Side-chain edits in a minibinder against high molecular weight rubredoxin

The binder covers a surface of high molecular weight rubredoxin, from the Terrabacteria group, where helices, strands and loops meet and aromatic side chains lie among charged and polar ones. All structures and outcomes here are computed predictions, and real binding may differ.

Target sequence, possibly one domain of the protein: MDLEAKKKVLRSFTYGLYILTAQDGEEVAAGTVNWVTQASFQPPLIALGVKAESRLHALIERTGKLCLMTLAHDQKGIAQDFFKPTTREGDRLNGHPFAPSPTFGLPLLTELPYWLEAEVRHLYKGGDHSLVVAQVVEAGVRYEARPLVMWDTGWFYGG

Starting binder, 63 residues: NREKIESLINNGDDSGLLSFFLDEADDEDREMMVELVEKAETYMAKLIKKYGTKEALLDELIQ

The two are predicted to dock like this:
Amino acid sequence: MDLEAKKKVLRSFTYGLYILTAQDGEEVAAGTVNWVTQASFQPPLIALGVKAESRLHALIERTGKLCLMTLAHDQKGIAQDFFKPTTREGDRLNGHPFAPSPTFGLPLLTELPYWLEAEVRHLYKGGDHSLVVAQVVEAGVRYEARPLVMWDTGWFYGG
Amino acid sequence: NREKIESLINNGDDSGLLSFFLDEADDEDREMMVELVEKAETYMAKLIKKYGTKEALLDELIQ
């Protein structure tokens, strides 16, 4: 296989940027992810890649629950703040305010425009990221915003 | 850019250091940053030393 072509093709995909959260008791994880897509209308499914060697992966696998939030176009700085390990101080994760999500009580960052809660239906462990298929069980719009797109950041993840 | 990078390191400004490394620095700046963070102890300084390039660092940081 031509490895340069493979890298170029996989980076040609249009990616959003999202914050993914999970929680089990006092264990909380939050991180920036981009391998996300809708996968079905009925039931409403999403599919996402989650790094297998991550706290997010461990908590999602253990609880079967996740919260996913869309970053707005002007929130590249929030994406960057979630490149760091998760630290919780009161009602803040990595310095950002959060509240419990309405269905599962997961960390919901209150600055982000779109959010959903989902329940895992399948987890495929075929590589360095697991493919998580999850059913959307709750969703909300805090405000309307143009989403952050990986292409516009100068960053990349894939290939 | 050396003075700016040294200021970010000396102030312990990890967010600024990361921002500069990812978004403002060219490859020559990034090579200089790897050398300048050699003894820095903050989380991002250690990762910049360890991963050294924009691609390798982003591969570590996104999940």

The starting binder meets the target through helices 2, 4 and 5 and its C-terminal tail. Each variant edits the current lead, initially this design, and is compared with it.

(1) E55I with L61E makes the modelled interaction much weaker, and the model cannot place the binder reliably. In helix 5, Glu55 forms salt bridges with target Lys7 and Arg11, while Leu61 rests against target Phe83. Isoleucine cannot pair with those charges, and glutamate brings a charge to an aromatic face, so either edit could be responsible.

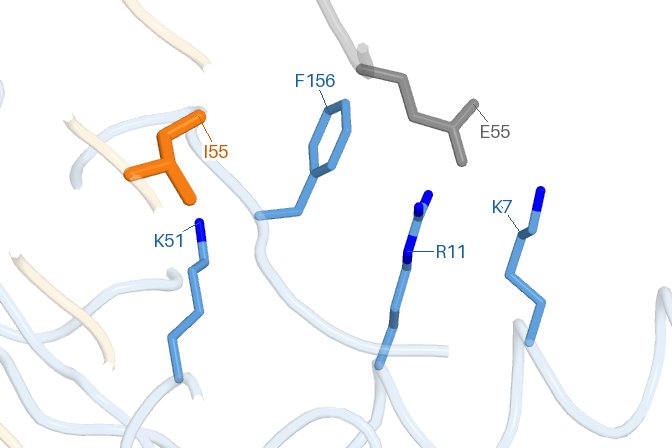
E55I overlaid on the earlier pose near target Lys7, Arg11 and Phe156, with the old side chain gray, the new one orange and target residues blue. The close-ups each come from a single predicted structure, whose polar contacts are dashed; the text goes by what most predictions agree on, which may be fewer bonds.

(2) S15N, M44F and E55D leave the modelled interaction about the same, and the lead stands. Asn15 in helix 2 keeps serine's hydrogen bonds to target Gln80 and Lys84, and Phe44 in helix 4 reaches target Lys84 as well as Phe83. The shorter Asp55 retains both salt bridges but loses contact with target Phe156, as do binder Lys54 and Leu58. Gains and losses may cancel.

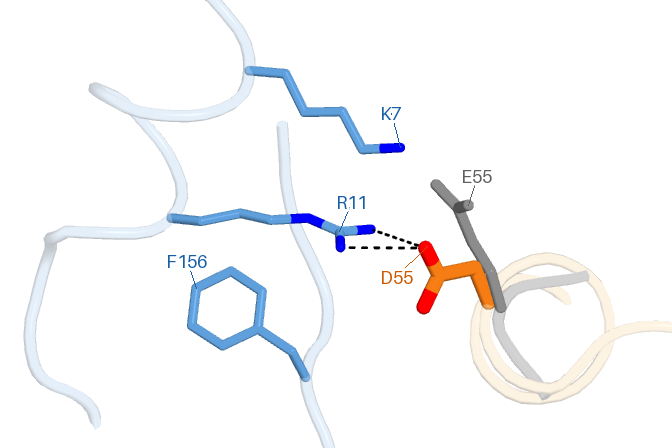
E55D beside target Lys7, Arg11 and Phe156.

(3) With L18M and E60W, the binder is far less likely to bind, by the model, and its position is uncertain. Leu18 in helix 2 lies against target Gln80 and Phe83, where flexible methionine may fit less well. Glu60 bonds to target Lys51 through the backbone, which tryptophan could also do, although its bulk or the lost negative charge may interfere.

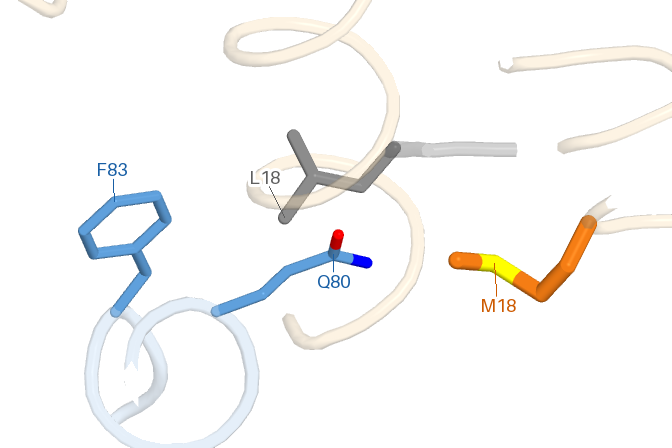
L18M overlaid on the earlier pose, near target Gln80 and Phe83.

(4) L22M, K54G and Q63Y weaken the modelled interaction, leaving no dependable pose. Leu22 contacts target Phe83 and Trp155, Lys54 bonds to the backbone of target Gly154 and leans on Phe156, and the terminal Gln63 pairs backbone to backbone with target Thr32 and Lys51. Glycine removes a side chain and may loosen helix 5, though its share of the loss is unknown.

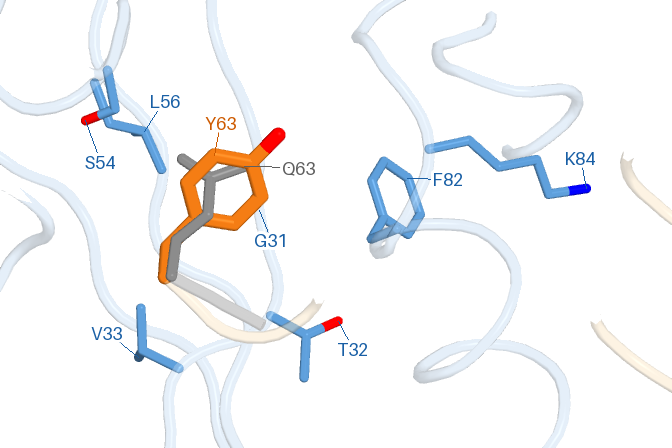
Q63Y with target residues including Gly31, Thr32, Val33 and Leu56.

(5) The variant carrying L18V, L61F and Q63R is much less likely to bind, by the model, and finds no clear placement. Leu18 and Leu61 both contact target Phe83, so shrinking one and enlarging the other may spoil their joint fit. Arginine also adds positive charge where the tail bonds to target Lys51.

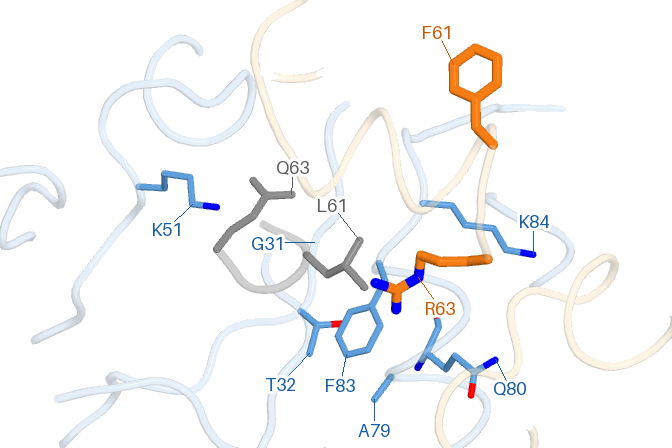
Q63R and L61F overlaid on the earlier pose, near target Thr32, Lys51 and Phe83.

(6) E55W, E60W and I62Y sharply weaken the modelled interaction, and the pose becomes unreliable. Three large aromatics enter the binder's C-terminal stretch, removing two negative charges and any possibility of salt bridges from position 55. Tyrosine replaces Ile62, which lies against target Phe83 and Tyr157, but its own effect cannot be separated.

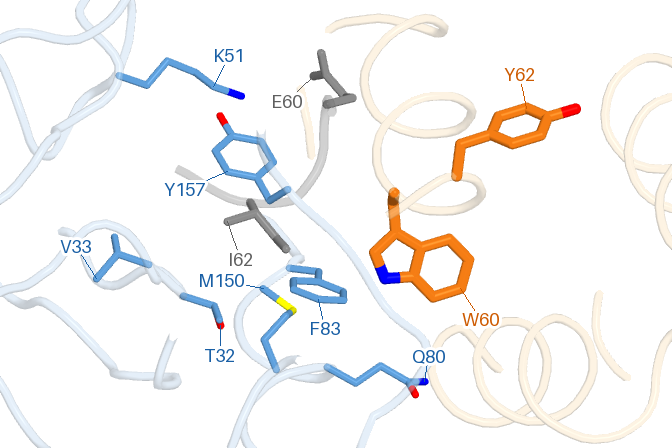
I62Y and E60W overlaid on the earlier pose, near target Lys51, Phe83 and Tyr157.

(7) After L18T, L22V and K54F, binding is far less likely, by the model, with no trustworthy pose. Two helix 2 leucines that cover target Phe83 become shorter, β-branched residues, which may reduce both packing and helix stability. Phenylalanine also lacks the amine with which Lys54 can bond to target Gly154.

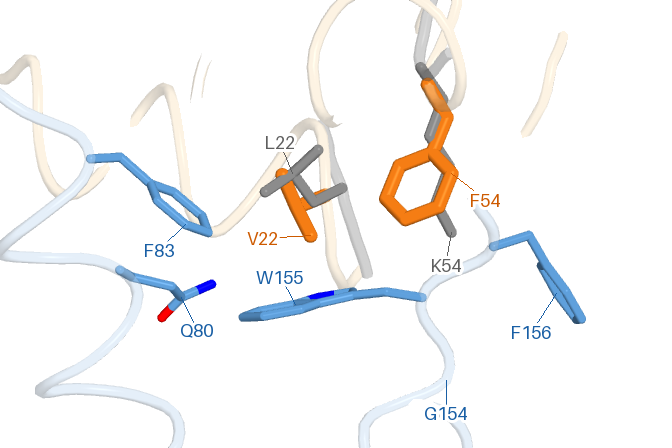
K54F and L22V with target Phe83, Gly154, Trp155 and Phe156.

(8) K54R and I62N give a much weaker modelled interaction, without a settled placement. Arginine preserves the charge and hydrogen-bonding ability of Lys54. Asparagine puts a polar amide where Ile62 meets the rings of target Phe83 and Tyr157, making it the likelier cause.

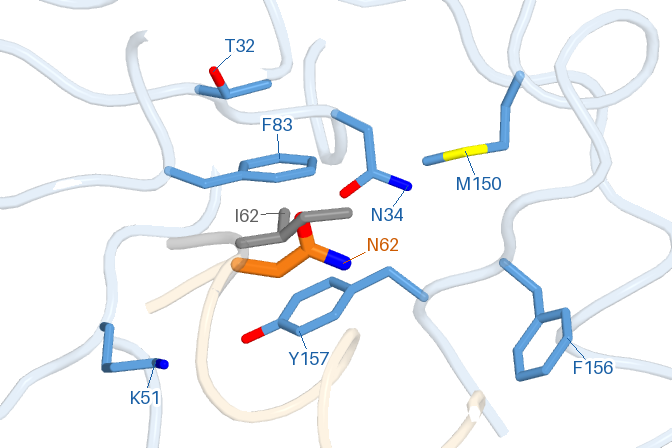
I62N overlaid on the earlier pose, near target Phe83, Met150 and Tyr157.

(9) D29E and K49R strengthen the modelled interaction, and this variant becomes the current lead. Position 29 in helix 3 and position 49 in helix 4 keep their charges, and neither touches the target consistently before or after. The contacts do not explain the gain, which may arise within the binder's own fold.

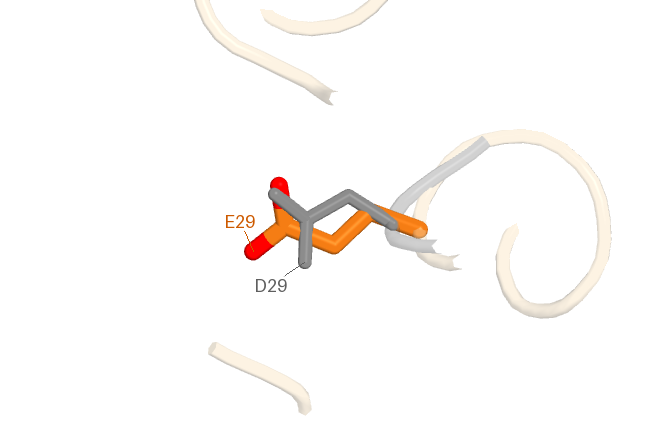
D29E, with no target residue close enough to be drawn.

(10) Combining L18M, D23S and L58I makes the binder much less likely to bind, by the model, and leaves its pose in doubt. Asp23 in helix 2 forms a salt bridge with target Lys76 and a hydrogen bond to Trp155, and serine cannot supply the charge. Isoleucine moves the branch point of Leu58, possibly disturbing its fit against target Trp155 and Phe156.

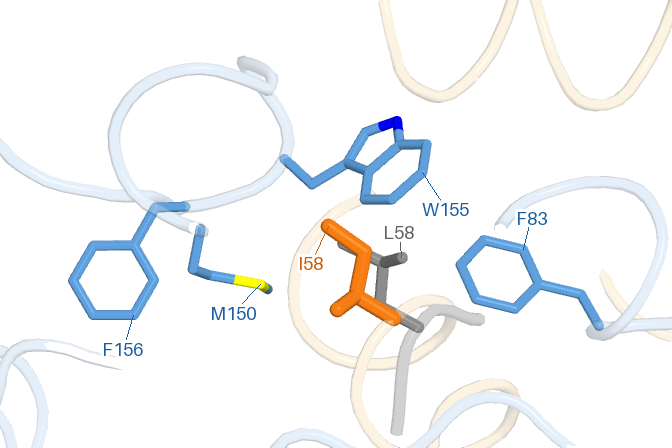
L58I among target Phe83, Met150, Trp155 and Phe156.

(11) The modelled interaction becomes far weaker with L18H and Y43N, and no reliable pose emerges. Histidine brings polarity to the nonpolar contact of Leu18, while asparagine removes the ring that Tyr43, in helix 4, lays against target Pro85. Both plausibly cost hydrophobic packing.

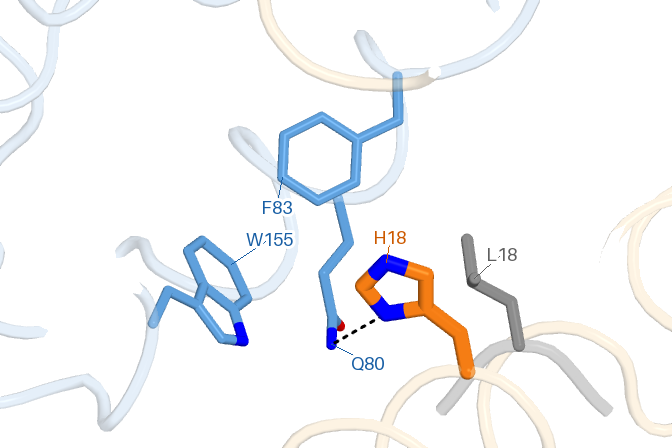
L18H near target Gln80, Phe83 and Trp155.

(12) G12K with I62F is more likely to bind, by the model, and both edits pass into the lead. Loop position 12 makes no lasting target contact as either residue. Phe62 keeps isoleucine's contacts with target Phe83 and Tyr157 and adds Leu17, Thr32, Val33, Asn34 and Met150, retaining the backbone hydrogen bond to Lys51 but losing that to Tyr157. Binder Gln63 gains target Gly31, while binder Leu22 leaves Phe83. Better filling of this pocket is the probable explanation, although I62F is not tested alone.

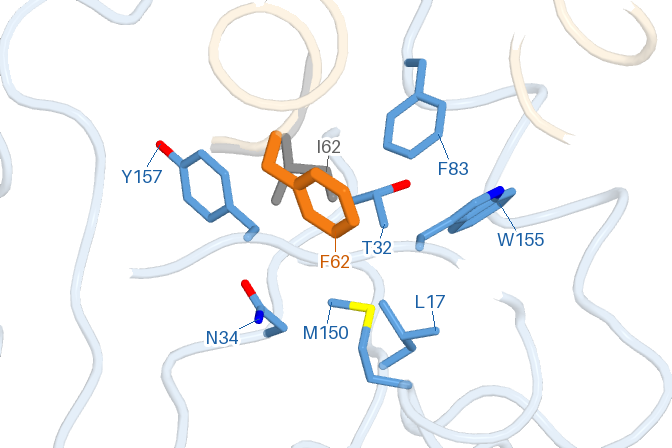
I62F among target Leu17, Thr32, Asn34, Phe83, Met150 and Tyr157.

(13) D23Y and F62E greatly weaken the modelled interaction, and the binder has no secure placement. Tyrosine cannot replace the salt bridge from Asp23 to target Lys76. Glutamate would bury a charge in the largely nonpolar pocket that Phe62 fills, which is probably costly.

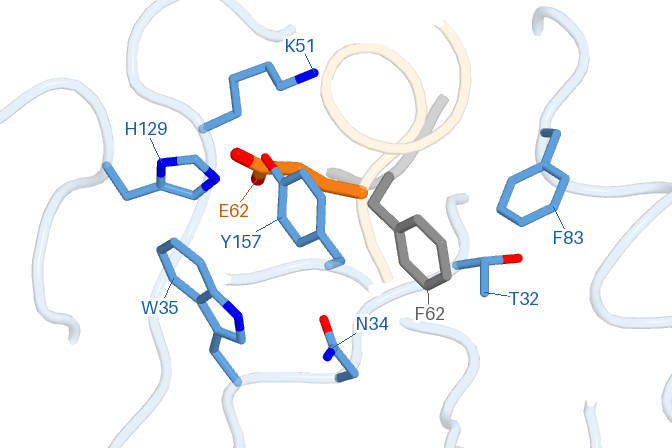
F62E overlaid on the earlier pose, near target Thr32, Asn34, Phe83 and Tyr157.

(14) With S15A and E55Y, the chance of binding falls steeply, by the model. Ala15 keeps the backbone hydrogen bond to target Gln80 but loses the bond to Lys84. Tyr55 lies against target Arg11 and Phe156, yet both salt bridges disappear. Packing apparently cannot make up for these polar contacts.

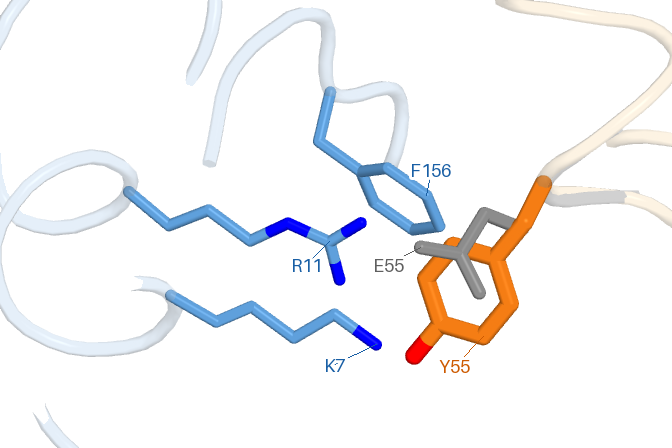
E55Y beside target Lys7, Arg11 and Phe156.

(15) L18F, Y43F and L61I leave the modelled interaction much weaker. All three positions keep their target partners: Gln80 and Phe83 for Phe18, Pro85 for Phe43, and Phe83 for Ile61. Binder Met44 loses target Phe83, while binder Ser19 gains a hydrogen bond to target Gln80. These small shifts hardly explain so large a loss, though the fit around Phe83 may be poorer.

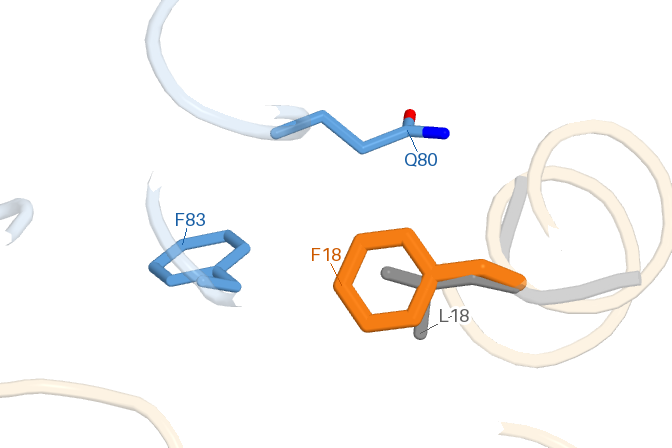
L18F near target Gln80 and Phe83.

(16) L18V, E41D and M44F make the binder more likely to bind, by the model, and all three are carried forward. Val18 keeps target Gln80 but gives up Phe83, and loop position 41 remains without steady target contact. Phe44 meets target Phe83 and Lys84, as Met44 does in the preceding lead. Its ring may fit better beside the smaller valine, but no edit is isolated. L18V and M44F also appear in variants 5 and 2 without a gain, so their value seems to depend on context.

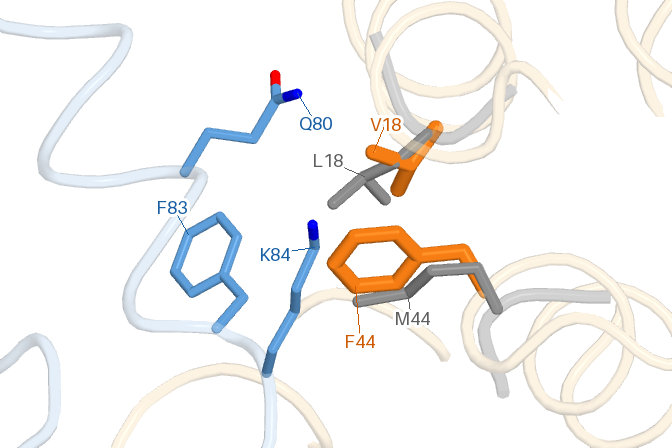
M44F and L18V with target Gln80, Phe83 and Lys84.

(17) D23A with F62S is far less likely to bind, by the model, and cannot be positioned with confidence. Alanine can form neither of the bonds from Asp23 to target Lys76 and Trp155, and serine would leave the pocket around Phe62 mostly empty. Either loss could account for the outcome.

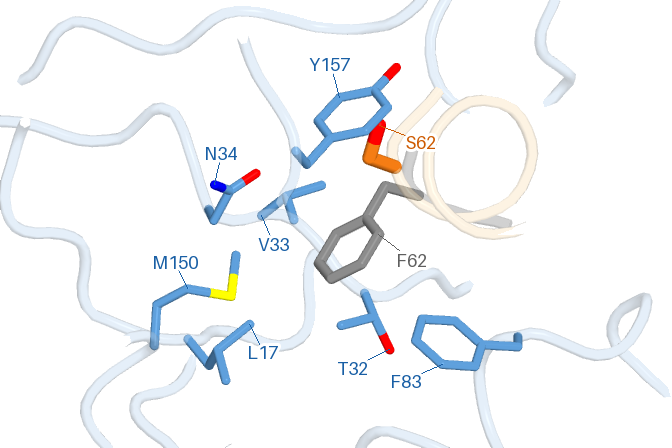
F62S overlaid on the earlier pose, near target Leu17, Phe83, Met150 and Tyr157.

The best design overall is variant 16, carrying G12K, L18V, D29E, E41D, M44F, K49R and I62F. Its interface is predicted with confidence, and its modelled interaction is much stronger than that of the starting binder.

Final binder: NREKIESLINNKDDSGLVSFFLDEADDEEREMMVELVEKADTYFAKLIRKYGTKEALLDELFQ

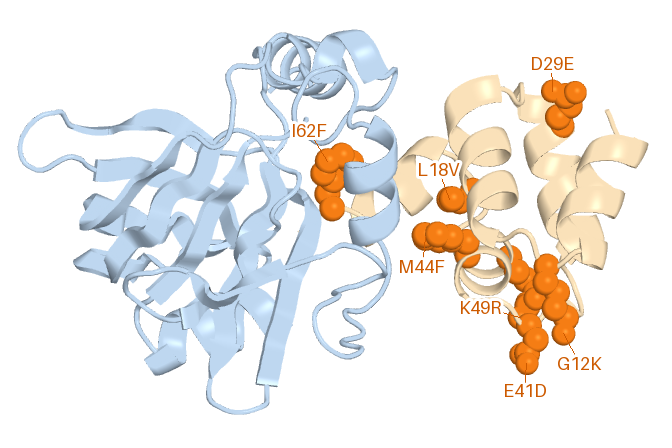
The final complex, with the target pale blue, the binder pale orange and side chains that differ from the start as orange spheres.

The predictions favor nonpolar packing against the target's aromatic residues, flanked by matched charges. Binder position 62 does best with phenylalanine, in the pocket lined by target Leu17, Phe83, Met150 and Tyr157. Binder Phe44 and Leu61 cover target Phe83, Leu22 and Leu58 meet Trp155, Tyr43 rests on Pro85, and the small Val18 lies against Gln80.

Around this core, the model favors acidic side chains at binder position 23, facing target Lys76, and at 55, facing Lys7 and Arg11. It also favors keeping a hydrogen-bonding side chain at 15 for target Lys84, lysine at 54 for Gly154, and the tail's backbone bonds to Thr32 and Lys51. The changes to avoid are removing those acids, placing small or polar residues at 62, and loading the C-terminal stretch with several bulky aromatics. Because every variant combines edits, each positional preference remains an inference.